The target was an oxidoreductase from Dietzia, represented by an 89-residue sequence that may be a single domain of the protein. Its site consisted of a helical surface, with hydrophobic side chains set among charged ones, and a neighboring loop.

Target sequence: MGIEAYLEPETLVSVPGLLLVAFDGEWTRRPVGDVATARKLADELEIPLYDAMETGYPDRMRLFEEVRISRERKERARRLREQMRGNDH

Starting 90-residue minibinder: SSVIKELEQIAKLLEELAEVEDPKKYASIMERIKKLLEKVARKSPRLAGTVVILLRLIDSDDTDEIDEETKATAVRLYRLGVEMMRKIPD

Computed backbone of the complex, before any changes:
């Protein structure tokens, strides 16, 4: 399945990161010590590596997050409605 | 591509979905969209990831009551998914 890696630069509060994005947009982030290490890792795993500052993040990651948030909001709303019905006086 | 027909059918169903007020008709349209999405994934494995995401949205939305916010969000996300699939080359 298509896993792609995205290199993220260091910030004032974080070291450089390697973002791994699965075929369905699910993602995980791993800190890396430096850019050279990230490139070697991507090469060893034989996955494509992109620079997030150049390419941006893949659309599937954004869609995955929006769907997750939508489902979470709906589930929260159901729980609240069920609580309100149970507490009806 | 080989899935253009299916994507056009999904887009038309999304127009119907946006206007529907009857929960039974909503559920029927959603089931038709689900079947077309599954066909898209079978015909184009490169699109399977996007299909999986959209199917996750379907599995919790066929309650006996439709609120307008939930409907609007679903339509928007399905349209976004269709647009993404149109951009991916065969």
């Amino acid at each position: 399945m298509g896993i792609e890696a995205y290199l993220e630069p260091e910030t004032l509060v974080s070291v450089p990161g390697l973002l791994l994005v699965a075929f369905d947009g699910e993602w995980t982030r791993r800190p890396v010590g430096d850019v050279a290490t990230a490139r070697k890792l991507a090469d060893e795993l034989e996955i494509p590596l992109y620079d997030a500052m150049e390419t941006g993040y893949p659309d599937r990651m954004r869609l995955f997050e929006e769907v997750r948030i939508s489902r979470e909001r709906k589930e929260r709303a159901r729980r609240l409605r069920e609580q309100m019905r149970g507490n009806d006086h | 591509s080989s899935v253009i027909k299916e994507l056009e059918q999904i887009a038309k169903l999304l127009e119907e979905l946006a206007e529907v007020e009857d929960p039974k008709k909503y559920a029927s349209i959603m089931e038709r969209i689900k079947k077309l999405l599954e066909k898209v994934a079978r015909k184009s494995p490169r699109l399977a990831g996007t299909v999986v995401i959209l199917l996750r949205l379907i599995d919790s939305d066929d309650t006996d009551e439709i609120d307008e916010e939930t409907k609007a969000t679903a339509v928007r996300l399905y349209r976004l998914g269709v647009e993404m699939m149109r951009k991916i080359p065969d």

All structures and binding outcomes were computed, not measured. Each design was compared with the parent sequence, the best one up to that point.

At the start, binder helices 3 and 4 covered the target's Leu63, Phe64 and Val67. Around this patch, the binder's Arg56, Asp61 and Arg76 formed salt bridges with the target's Asp24, Lys74 and Glu66, respectively.

The L57W form of the binder was predicted to grip the target less tightly. Leu57, in helix 3, had rested on the target's Val67, whereas tryptophan lay against the target's Ser70, Arg71 and Lys74. The large ring apparently traded a well-fitted hydrophobic contact for more polar surroundings.

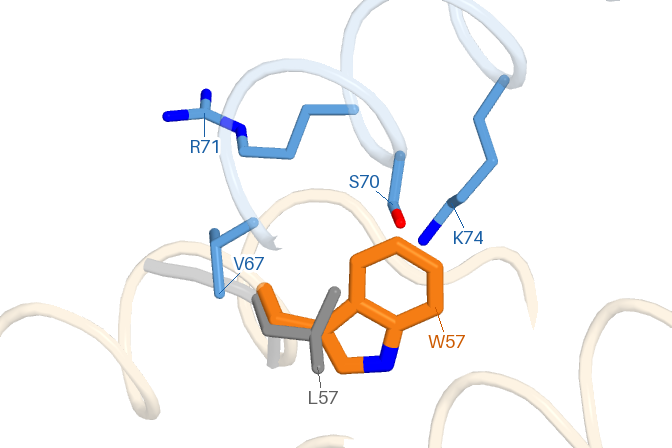
L57W, with the old side chain in gray, the new one in orange and the target's Val67, Ser70, Arg71 and Lys74 in blue. In every panel, a dashed line is a polar contact in that particular model; the discussion ignores those that don't recur across predictions.

For G49Y, the computed binding was much weaker. Gly49, in helix 3, had only grazed the target's loop residues Phe23 and Asp24, and with tyrosine the binder could not be placed reliably. There may have been too little room for a ring so near the loop.

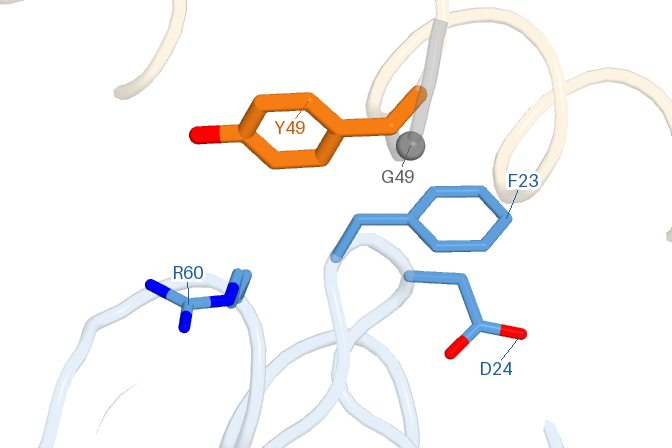
G49Y with the target's Phe23, Asp24 and Arg60.

L57F was predicted to be worse. Leucine's contact with the target's Val67 gave way to an uncertain binding arrangement. Phenylalanine is hydrophobic too, so this result and the tryptophan one suggested that size and shape mattered here.

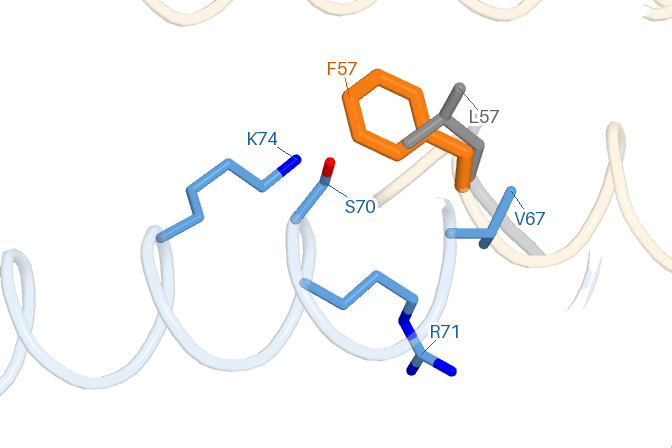
L57F with the target's Val67, Ser70, Arg71 and Lys74.

Here Y78F raised predicted binding, and the design became the parent sequence. Neither ring at this helix 4 position made lasting contact with the target, and the salt bridge from binder Asp61 to target Lys74 disappeared. The contacts did not explain the gain, though removing the hydroxyl may have improved the binder's internal packing.

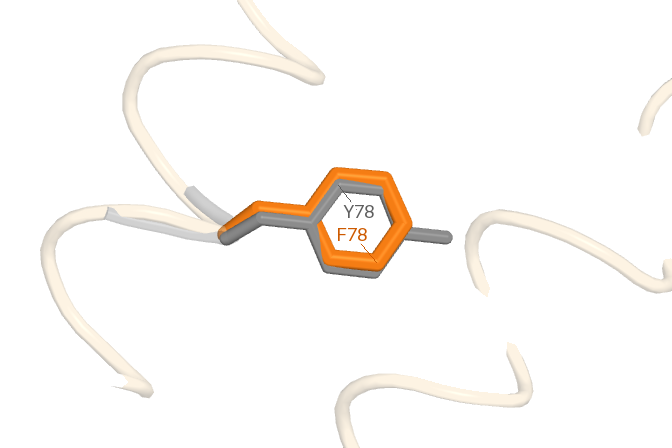
Y78F, with no target residue close enough to be drawn.

With I53H, the modelled hold on the target loosened. Ile53, in helix 3, had fitted against the target's Asp24, Leu63, Phe64 and Val67. Histidine kept no stable contact, and the binder sat differently. A polar ring was probably a poor substitute for a branched hydrocarbon at the center of the patch.

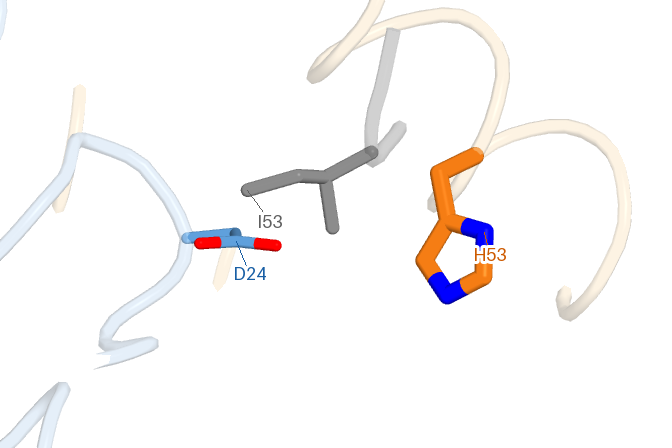
I53H with the target's Asp24, the old binder superimposed on the new pose.

The L57R form was expected to grip the target far less tightly. Arginine replaced the leucine that covered the target's Val67, and no dependable pose emerged. Like both aromatic replacements, it was probably too large, and its charge may also have been repelled by the target's Arg71 and Lys74.

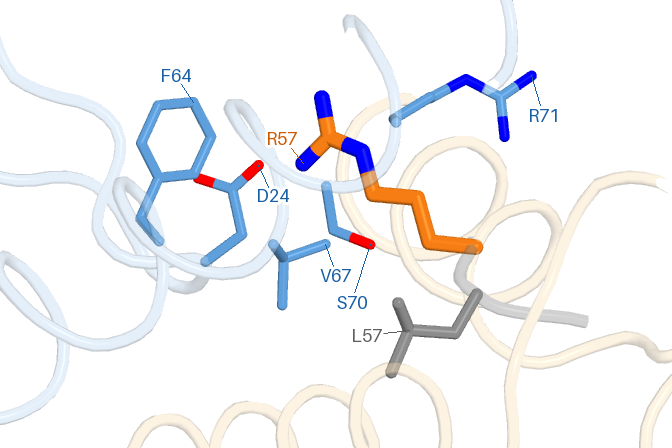
L57R with the target's Asp24, Phe64, Val67, Ser70 and Arg71.

L77E gave much weaker computed binding. Leu77, in helix 4, had lain against the target's Leu63, Glu66 and Val67, while the glutamate design had no convincing placement. A carboxylate would be costly to bury on that hydrophobic surface, especially beside the target's own Glu66.

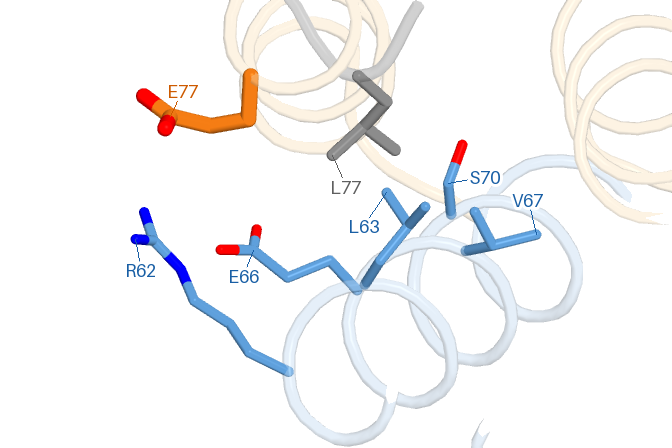
L77E with the target's Arg62, Leu63, Glu66, Val67 and Ser70, the variant superimposed on the earlier design's pose.

The prediction for L77V was far worse. Valine still met the target's Glu66 and Val67 but, unlike leucine, did not reach its Leu63. The binder's Glu69 gained a contact with the target's Arg73, and its Thr73 a hydrogen bond to the same residue, without making up the loss. Valine's shorter reach and lower helix propensity may both have contributed.

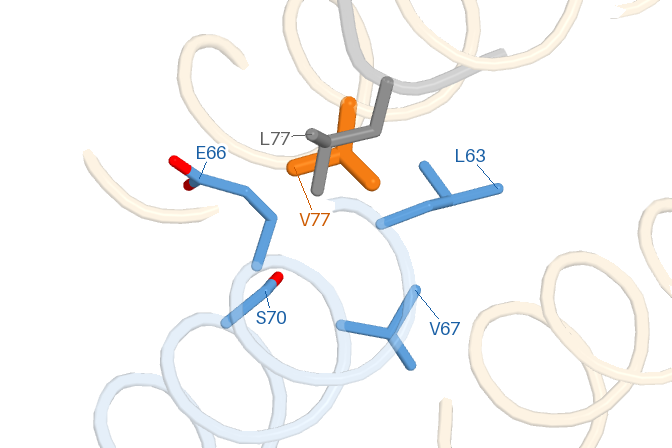
L77V with the target's Leu63, Glu66, Val67 and Ser70.

Here L54G sharply lowered predicted binding. Leu54, in helix 3, had pressed against the target's Leu63, and with glycine the position of the binder became uncertain. Removing the side chain likely left a gap and made the helix less stable.

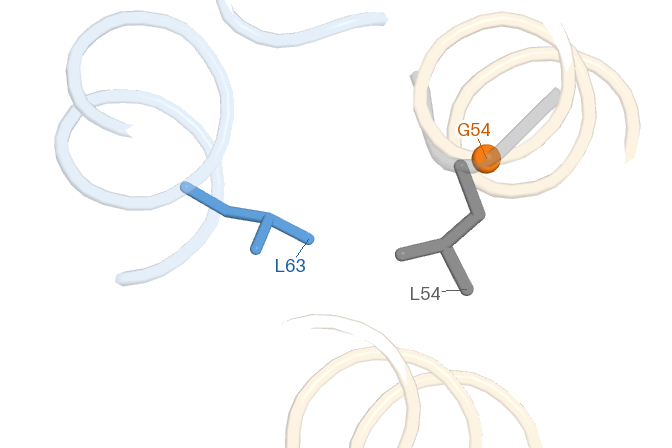
L54G with the target's Leu63.

With T50Y, the modelled hold tightened, and this replacement joined Y78F in the parent sequence. Thr50, in helix 3, had merely brushed the target's Leu63. Tyrosine lay against the target's Asp59 and Arg60 and hydrogen-bonded to the Arg60 backbone. Binder Ile53 also gained contact with that arginine, while binder Met84 lost it. The ring probably filled unused space at the polar edge of the patch, where a hydroxyl could find a partner.

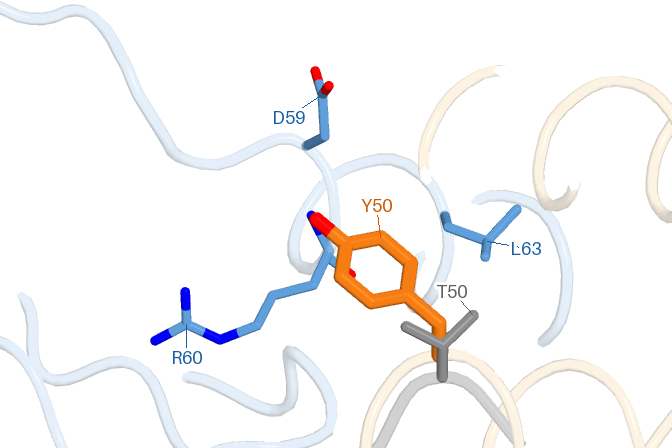
T50Y with the target's Asp59, Arg60 and Leu63.

The L77N form was predicted to grip the target much less tightly. In this parent sequence Leu77 touched the target's Glu66 and Val67, but asparagine kept only Val67. The binder shifted, and its Leu80 left the target's Arg62. Together with glutamate and valine, this suggested that the position needed both leucine's reach and its nonpolar character.

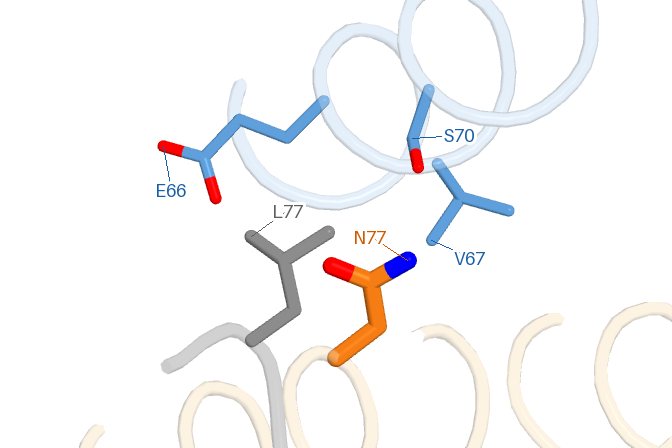
L77N with the target's Glu66, Val67 and Ser70.

Computed binding for M84I was far weaker. Met84, in helix 4, had spanned the target's Asp59, Arg62 and Leu63, whereas isoleucine touched only Asp59. That aspartate also lost its contact with binder Tyr50 and its salt bridge with binder Lys87. A shorter, branched side chain seemed unable to follow the surface as flexible methionine did.

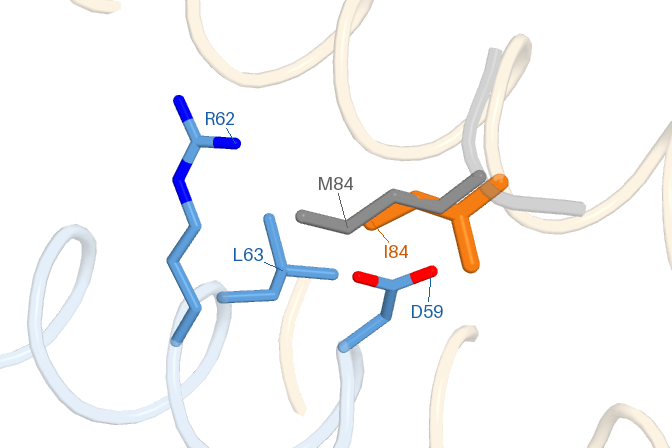
M84I with the target's Asp59, Arg62 and Leu63.

R56L was predicted to be worse. Arg56, in helix 3, had formed a salt bridge with the target's Asp24 and leaned on its Arg71. Leucine gave up the bridge, touched the target's Val67 and Arg71, and made a backbone hydrogen bond to the latter. A short, uncharged side chain may have been ill suited to this polar rim.

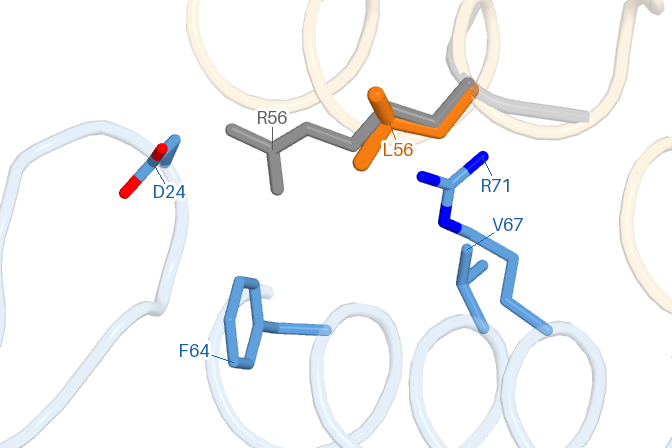
R56L with the target's Asp24, Phe64, Val67 and Arg71.

Here K39E kept predicted binding about steady and was not retained. Neither lysine nor glutamate at this helix 2 position engaged the target, which probably explained why reversing the charge mattered little. Binder Arg56 lost its contact with target Arg71 at no evident cost.

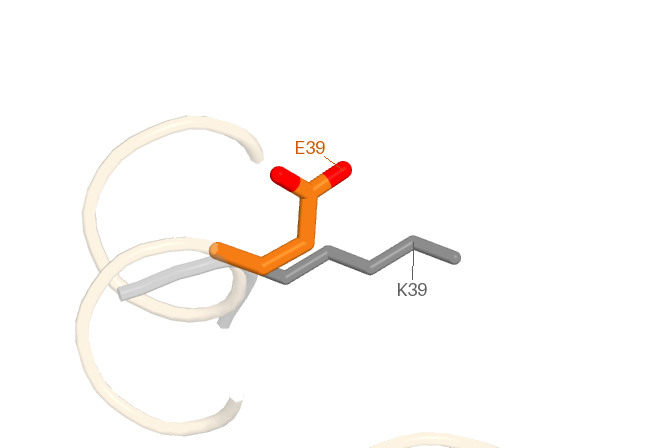
K39E, with no target residue near enough to be shown.

With D61F, the modelled hold was essentially unchanged, so the parent sequence stayed. Asp61, in a binder loop, by then only skimmed the target's Lys74, and phenylalanine did the same. Binder Ile53 lost contact with target Arg60. The ring apparently found little to cover at this margin.

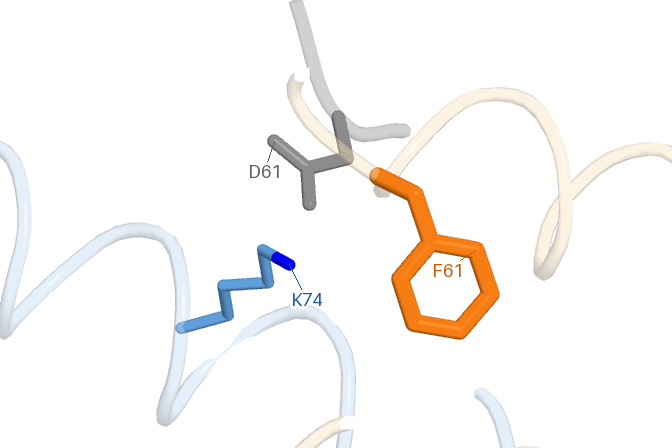
D61F with the target's Lys74.

The S60D form was expected to grip the target about as tightly, and was set aside. Ser60, in helix 3, had hydrogen-bonded to the target's Lys74, while aspartate made no persistent contact. A new salt bridge between the binder's Asp59 and the target's Arg71 may have offset the loss.

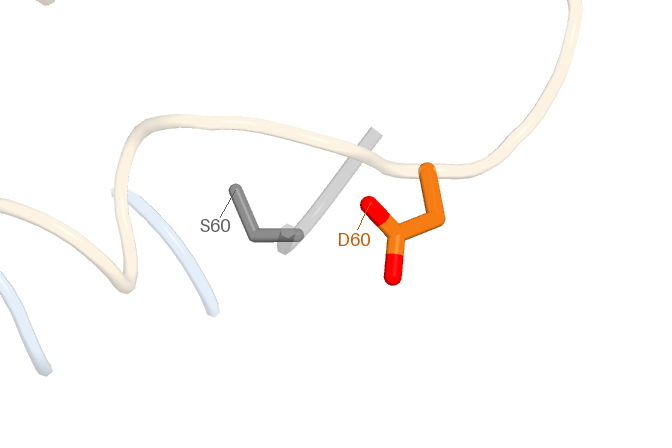
S60D, with the old binder superimposed on the new pose and no target residue close enough to be drawn.

For R56K, computed binding was practically unaltered, and arginine was kept. Lysine lost the salt bridge to the target's Asp24 but still touched its Arg71 and added a backbone hydrogen bond there. Since leucine had also lost the bridge and fared worse, a long, positive side chain seemed to matter more than that particular pairing.

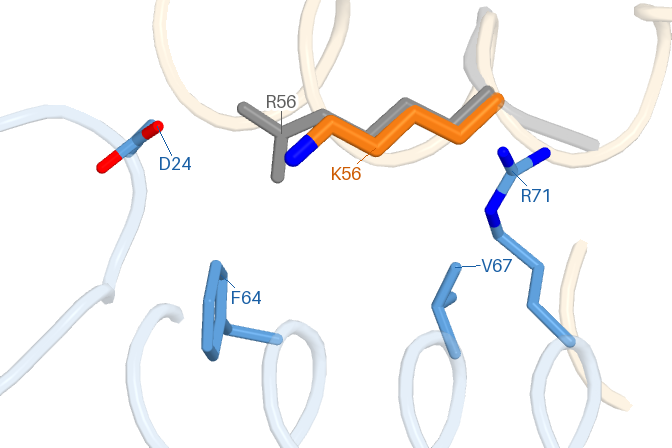
R56K with the target's Asp24, Phe64, Val67 and Arg71.

A11Y made no appreciable predicted difference and was not carried forward. Neither alanine nor tyrosine at this helix 1 position held a contact with the target, so the added bulk probably lay outside the interface.

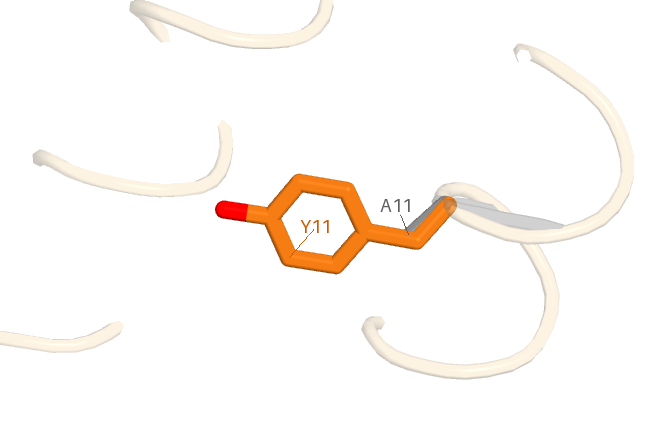
A11Y, with no target residue within drawing range.

The best design overall was T50Y+Y78F, which had a confidently modelled interface and was predicted to bind far better than the starting design.

Final sequence: SSVIKELEQIAKLLEELAEVEDPKKYASIMERIKKLLEKVARKSPRLAGYVVILLRLIDSDDTDEIDEETKATAVRLFRLGVEMMRKIPD

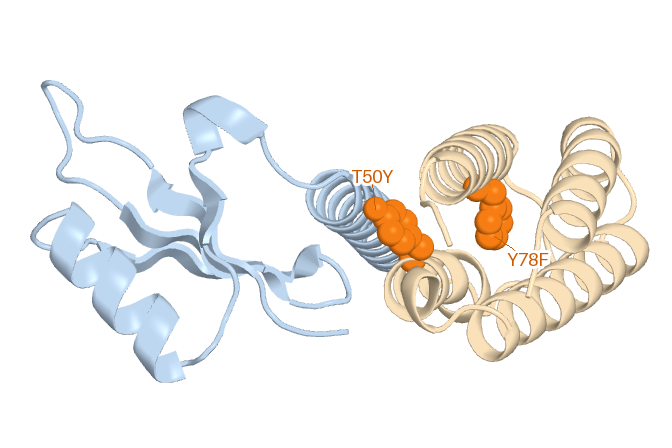
The final complex, with the target in pale blue, the binder in pale orange and the replaced side chains Tyr50 and Phe78 as orange spheres.

The predictions favored a binder that covered the target's Leu63, Phe64 and Val67 with closely fitted aliphatic side chains: Ile53, Leu54 and Leu57 from helix 3, and Leu77 from helix 4, with the untested Leu80 alongside. Toward the target's Asp59, Arg60 and Arg62, they favored a hydrogen-bonding tyrosine at binder position 50 and a long, flexible methionine at 84. Binder position 56 suited arginine or lysine, and Phe78 was preferred for reasons the contacts did not reveal. Salt bridges from binder Arg76 and Lys87 to target Glu66 and Asp59 lined the rim, although neither binder residue was varied. Replacements at binder positions 11, 39, 60 and 61 changed little. The predictions argued against a bulky ring at binder position 49, a polar ring at 53, glycine at 54, leucine at 56, larger side chains at 57, shorter or polar ones at 77, and a shorter, branched one at 84.